Reading a minibinder interface on an anti-sigma factor antagonist

A phenylalanine in a loop is the only aromatic residue at this site, amid leucines, small polar residues and charged side chains. The target is an anti-sigma factor antagonist from Catellatospora, and its partner is a helical minibinder of 79 residues. All structures and binding effects here are computed estimates that would need confirming at the bench.

Target sequence: MSDSLAQVIVAEDRGRPVLRINGEVDMSNVDEVDEQLRSAAADTPSVLLDLTELGFLDSQGLRMIQRLADDNREKGKAMVVIAPESSVVGSLLALTGMDKTVDVRQALPD

Starting binder: MTEFEEAFEYLKKNGSPEQRKLARLLERNIKDEDDLYDFFEIAIRSDSDDLWDLLFELAQRYGDVDVDELEAARRRRRQ

Predicted structure:
């Protein structure tokens, strides 16, 4: 398991950019992932963040997601996190209650 | 075995069903006091009783956490 890098991938769903993170996010890479997400989302009309294949997320990663959601909310920019409850990260978001403060969905919205 | 590892093993054996689930999910996440305070912040913001109760059990075993101040912060957030 490599803790040194996660991949931020810009994918597309029906003409919409989707930001996908694969790998693992912890304090060793969270600042880099945050910068990549913000850079990739700078010109998007909304943020679709797909965490379906993210294998690990520590407290720093959770804070990164909450801060990103808060910042977008302050700008009036919609943000949706995709994290099925069957996934490791989706289960973590649900059981910690972060889905009460971040818009978390089981699949990409239509 | 660290104090957190021992506490997680205890909770996995003896916790409520929700505590056992959370313990299995969080044992990689909480390795020191800074991690613990980070998750207390999450529990307060999300108003999660299950997360709070697990973190409180961990804090009691660790011994250094200012529980009174965390309880005060929790009450302020709920108002």

At the start, the binder's second helix lays Lys21, Leu22 and Leu25 against target Leu95, while its Arg28 and Asn29 meet that phenylalanine, Phe56. Its third helix runs past target Ser59, Leu62, Arg63 and Gln66, and its fourth touches target Thr96. Every swap is made in the binder, and each variant is compared with the best design so far, the incumbent.

Introducing L22T increases predicted affinity. The smaller threonine, in the second helix, still rests on target Leu95. Binder Leu26 and Leu51 now reach Leu95 too, and binder Ile42 shifts from target Leu62 and Met98 to Thr96, although binder Asp38 loses its hydrogen bond to target Gln60. Trimming the side chain may let its neighbors settle closer. This variant becomes the incumbent.

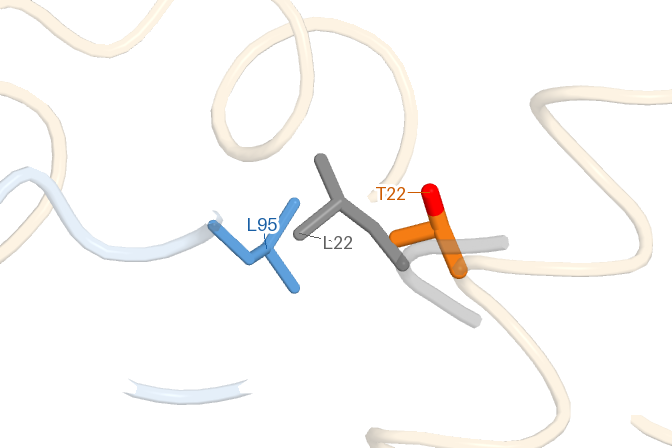
L22T beside target Leu95, with the old side chain in gray, the new one in orange and target residues in blue. Here and below, any dashes link polar atoms that lie close in one sampled model; the text follows the consensus of the predictions, so the two can differ.

The next variant pairs R28L with I42L and is predicted to be strongly destabilizing for binding. In the incumbent, binder Arg28 forms a salt bridge with target Glu24 and lies against Phe56, while binder Ile42 touches target Thr96. The variant cannot be placed reliably on the target, so the lost charge and the altered branching remain equally open explanations.

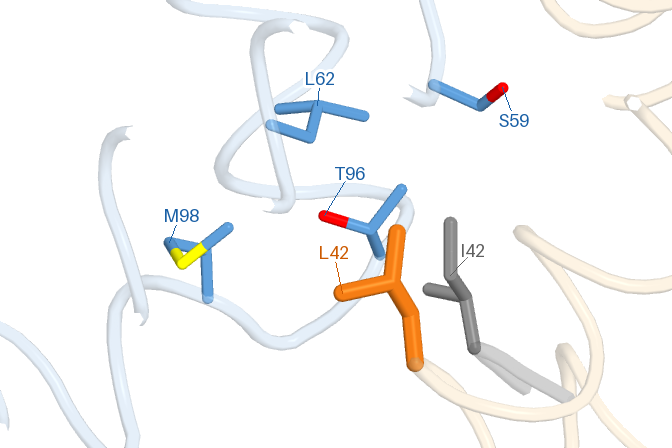
I42L with target Ser59, Leu62, Thr96 and Met98.

In the model, N29S appears to be neutral. Binder Asn29 leans on target Phe56, whereas the shorter serine only grazes Phe56, Leu57 and Asp58. The asparagine's packing seems to contribute little, and the incumbent stays.

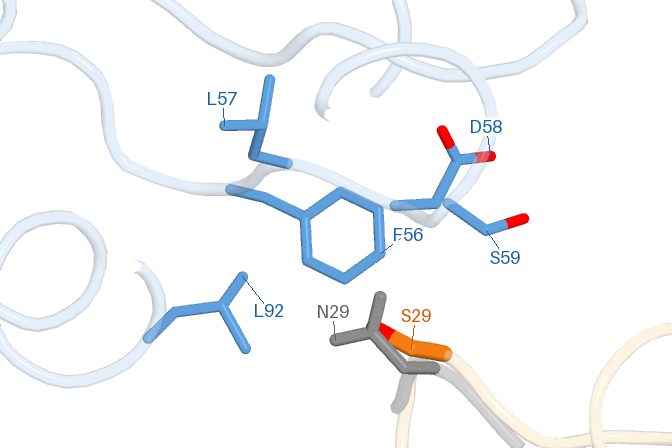
N29S near target Phe56, Leu57 and Asp58.

For T22V with L26N, predicted binding is much lower. Both binder positions previously touched target Leu95, and no trustworthy complex emerges after the swaps. Valine keeps threonine's shape without its hydroxyl, while asparagine puts a polar amide beside a greasy side chain. The latter is the more obvious chemical mismatch, but the pair does not separate them.

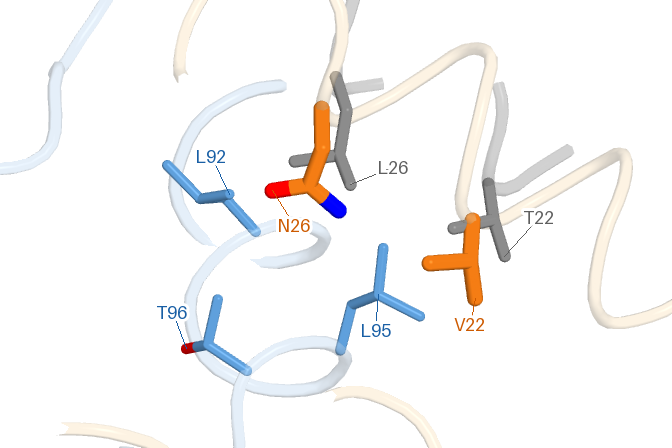
T22V and L26N with target Leu92, Leu95 and Thr96.

The computed effect of E41V on binding is neutral. Binder Glu41, in the third helix, forms a salt bridge with target Arg63, and valine makes no lasting contact in its place. This bridge seems dispensable, perhaps because water competes well for charges on a protein's surface. The swap is not kept.

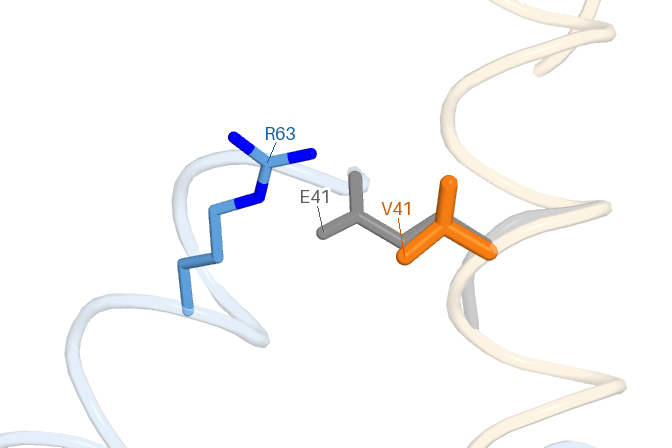
E41V beside target Arg63.

Introducing L25M together with R28V sharply decreases predicted affinity. Methionine keeps binder Leu25's contact with target Ser91 and adds Leu95, and binder Ile42 regains target Leu62. Valine at position 28, however, holds neither target Glu24 nor Phe56. Since the other contacts grow, suspicion falls on losing the arginine, though methionine is not cleared.

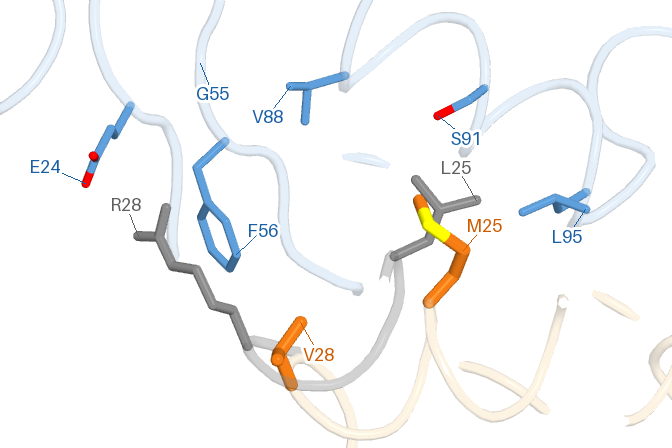
L25M and R28V with target Glu24, Phe56, Ser91 and Leu95.

A variant carrying R28L alone is modelled as strongly destabilizing for binding. Leucine cannot pair with target Glu24, and it also fails to stay on Phe56, despite being hydrophobic. A new contact between binder Leu25 and target Leu95 does not compensate. Arginine probably suits this spot because it offers both a positive charge and the reach to lie along the ring. This swap alone could account for the earlier result with I42L.

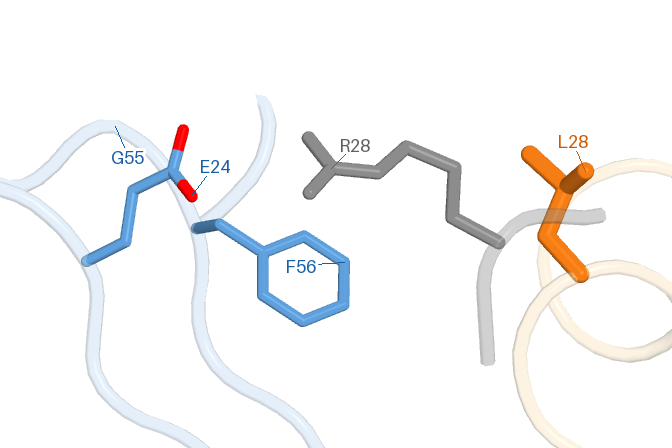
R28L with target Glu24, Gly55 and Phe56.

By the calculations, T22L with L25Q appears to compromise binding. The restored leucine touches target Leu95, as does the glutamine, which also hydrogen bonds to target Ser91. Despite some gains along the third helix, binder Leu26 leaves Leu95, binder Ile42 leaves target Thr96, and binder Ser48 loses a hydrogen bond to the Leu95 backbone. Much of this reverses what came with L22T, so glutamine need not be the cause.

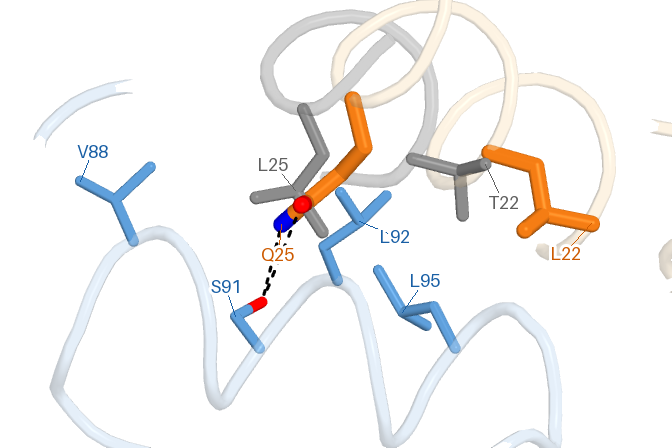
T22L and L25Q with target Val88, Ser91, Leu92 and Leu95.

For F39V with D50L, expected binding is far lower. Binder Phe39 had covered target Ser59 and Leu62, while binder Asp50, in the fourth helix, only brushed target Leu95. The model finds no convincing way to dock the variant. Shrinking the ring could leave a gap, although removing the aspartate may also matter.

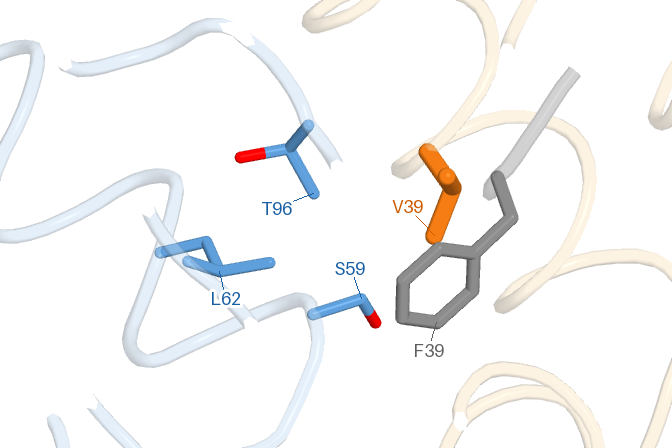
F39V with target Ser59, Leu62 and Thr96.

The predicted effect of E41K with S46G is favorable. Lysine gives up the bridge to target Arg63 and finds no stable partner. Glycine loses serine's hydrogen bond to the target Thr96 backbone and its contact with Gly97, but keeps a backbone hydrogen bond to Lys100. Meanwhile, binder Leu25 gains target Leu92 and Leu95, and binder Arg45 gains Gln66. The binder may be seating itself better, though neither swap can take sole credit. Both pass into the new incumbent.

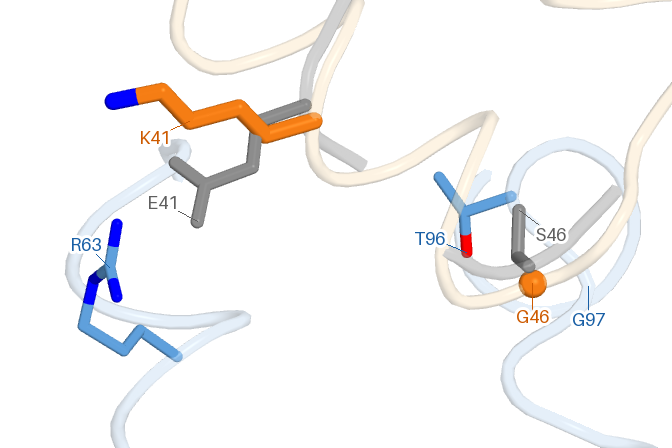
E41K and S46G with target Arg63, Thr96 and Gly97.

Introducing L25Y and G46W greatly decreases predicted affinity. Binder Leu25 had nestled among target Ser91, Leu92 and Leu95, and binder Gly46 lay close enough to bond through its backbone to target Lys100. With large aromatics at both positions, the placement becomes unreliable. Crowding at either is a plausible cause.

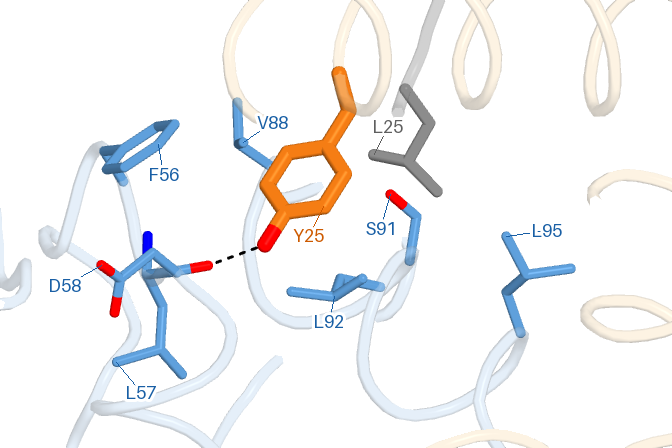
L25Y with target Phe56, Ser91, Leu92 and Leu95.

The variant F39T is computed to be destabilizing for binding. Where phenylalanine packed against target Ser59 and Leu62, threonine scarcely reaches Ser59. Binder Asp38 also loses its hydrogen bond to Ser59, and binder Leu25 slips off target Leu92. This single swap suggests that position 39 needs nonpolar bulk, consistent with the earlier valine variant.

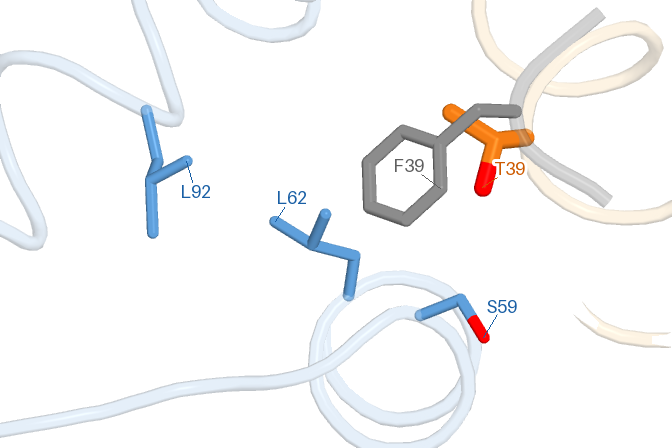
F39T with target Ser59, Leu62 and Leu92.

In the predictions, D47N with L51H appears to compromise binding severely. Binder Asp47, in a loop, had bonded through its backbone to target Lys100, and binder Leu51 had rested on target Leu95 and Thr96. No dependable arrangement remains to inspect. Histidine may be too polar for that patch, or the loop may need its negative charge.

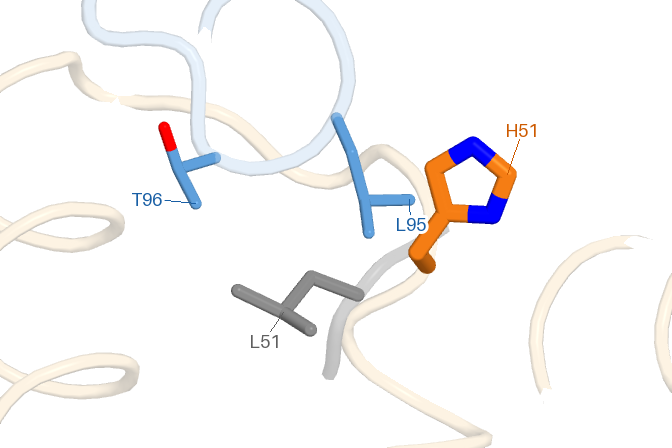
L51H with target Leu95 and Thr96.

For N29W, modelled binding is much lower. Asparagine had touched target Phe56, and an aromatic replacement might seem a natural partner for that ring, yet the complex no longer forms convincingly. Since serine is tolerated here, the likeliest reading is that tryptophan is too large for the space beside this target loop.

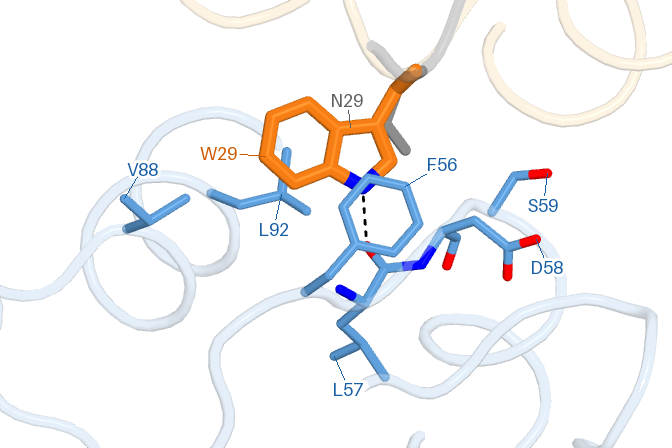
N29W with target Phe56, Leu57, Asp58 and Ser59.

The predicted effect of R28G with F39E is strongly detrimental. Glycine forfeits the bridge to target Glu24 and hardly meets Phe56. Glutamate abandons target Leu62 and only skims Ser59, and a charge is poorly suited to replacing nonpolar packing. Both positions have already proved sensitive on their own, so both swaps probably contribute.

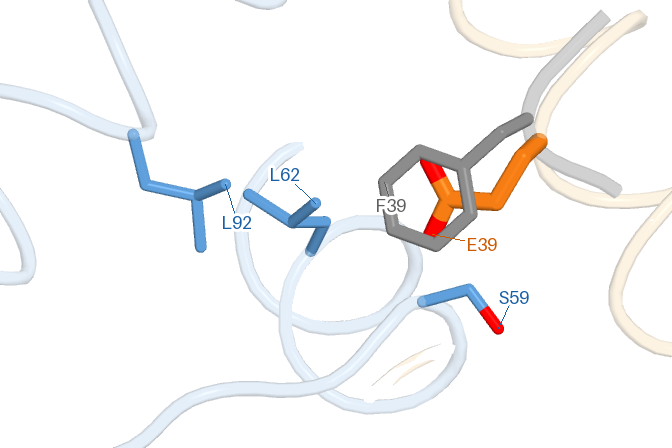
F39E with target Ser59, Leu62 and Leu92.

Introducing I42P with D50E markedly decreases predicted affinity. Binder Ile42 had packed on target Ser59 and Thr96, while binder Asp50 was peripheral, and the variant's position on the target is now uncertain. Proline lacks the backbone hydrogen that a helix needs, so disruption of the third helix is a more likely cause than the conservative acidic swap, though neither is tested alone.

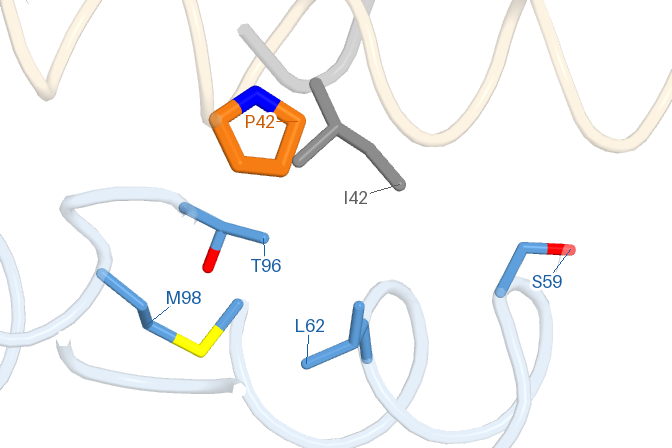
I42P with target Ser59, Leu62, Thr96 and Met98.

A variant combining N29S with R77A is predicted to be stabilizing for binding. Serine trades asparagine's contact with target Phe56 for a hydrogen bond to the Leu57 backbone and packing on Asp58. Position 77, in the fifth helix, has no persistent target contact before or after. The gain comes even though binder Leu25 loses target Leu92 and Leu95, and binder Arg45 nears the like-charged target Arg73. N29S was neutral earlier, so the difference could reflect R77A or the changed background. Both swaps enter the incumbent.

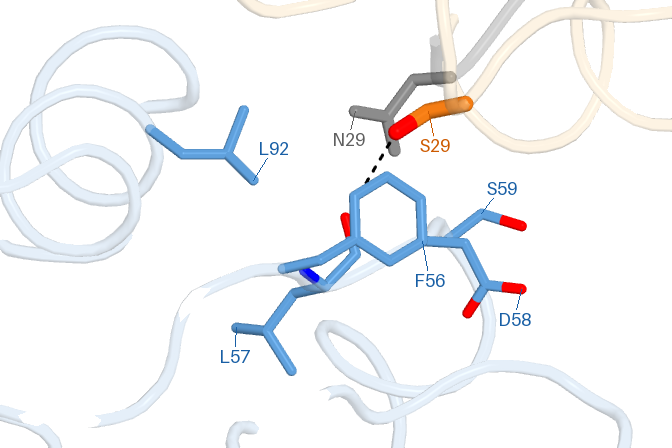
N29S with target Phe56, Leu57, Asp58 and Ser59.

As modelled, Y62E appears to be neutral. Neither tyrosine nor glutamate at this position in the binder's fourth helix engages the target, which may be why so large a chemical change passes unnoticed. The incumbent stands.

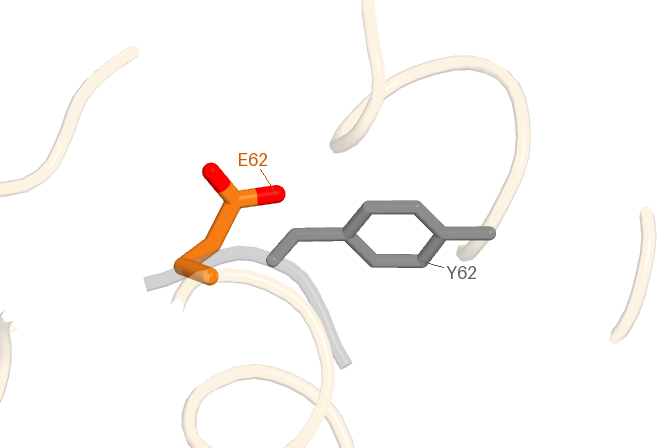
Y62E, with no target residue close enough to be drawn.

For W52F, predicted binding is lower. Neither ring, in the binder's fourth helix, keeps contact with the target, yet binder Ser29 loses its hold on target Leu57 and Asp58. Tryptophan may support the binder's own fold, but the contacts do not establish that, and the swap is dropped.

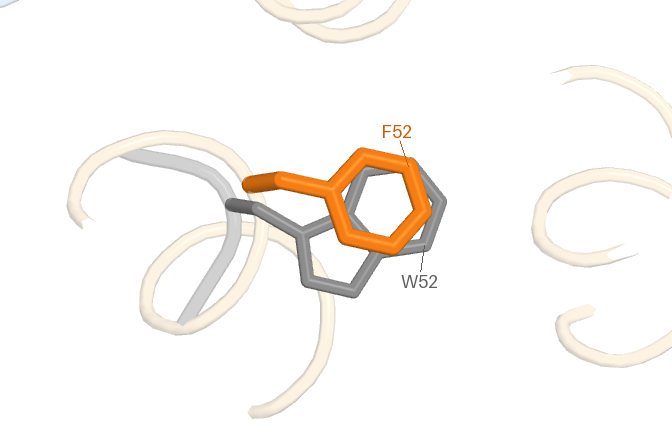
W52F, with no target residue near enough to be drawn.

The best design overall carries L22T, N29S, E41K, S46G and R77A. It is predicted to bind far better than the start, with a confidently modelled interface.

Final binder: MTEFEEAFEYLKKNGSPEQRKTARLLERSIKDEDDLYDFFKIAIRGDSDDLWDLLFELAQRYGDVDVDELEAARRRARQ

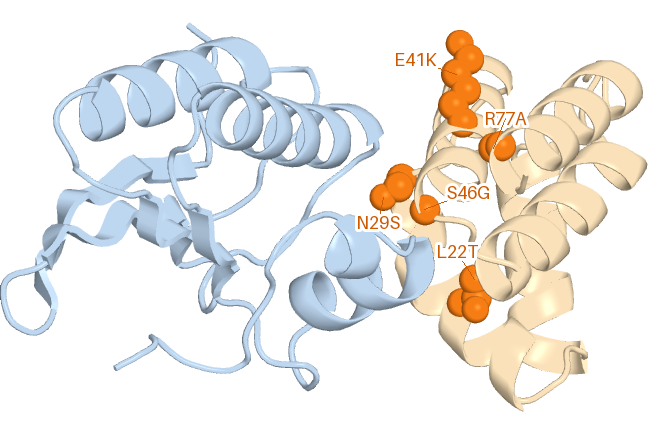
The whole final complex, with the target in pale blue, the binder in pale orange and side chains that differ from the start as orange spheres.

For this target, the predictions most clearly favor arginine at binder position 28, spanning target Glu24 and Phe56, and a large nonpolar ring at 39, over target Ser59 and Leu62. They prefer threonine to leucine at 22 and allow a small polar residue at 29. The best design also keeps aliphatic side chains at 25, 26, 42 and 51, along target Ser91, Leu95, Thr96 and Leu62, though evidence for these comes only from paired swaps. Its polar contacts include binder Asp38 with target Ser59, Gln60 and Arg63, binder Arg45 with target Asp70, and the backbone of binder Gly46 and Asp47 with target Lys100. An acid at 41 seems unnecessary.

The predictions argue against removing Arg28, shrinking or charging position 39, placing tryptophan at 29, or replacing Trp52 with phenylalanine. More tentatively, they discourage large aromatics at 25 or 46, polar residues at 26 or 51, and proline within the third helix.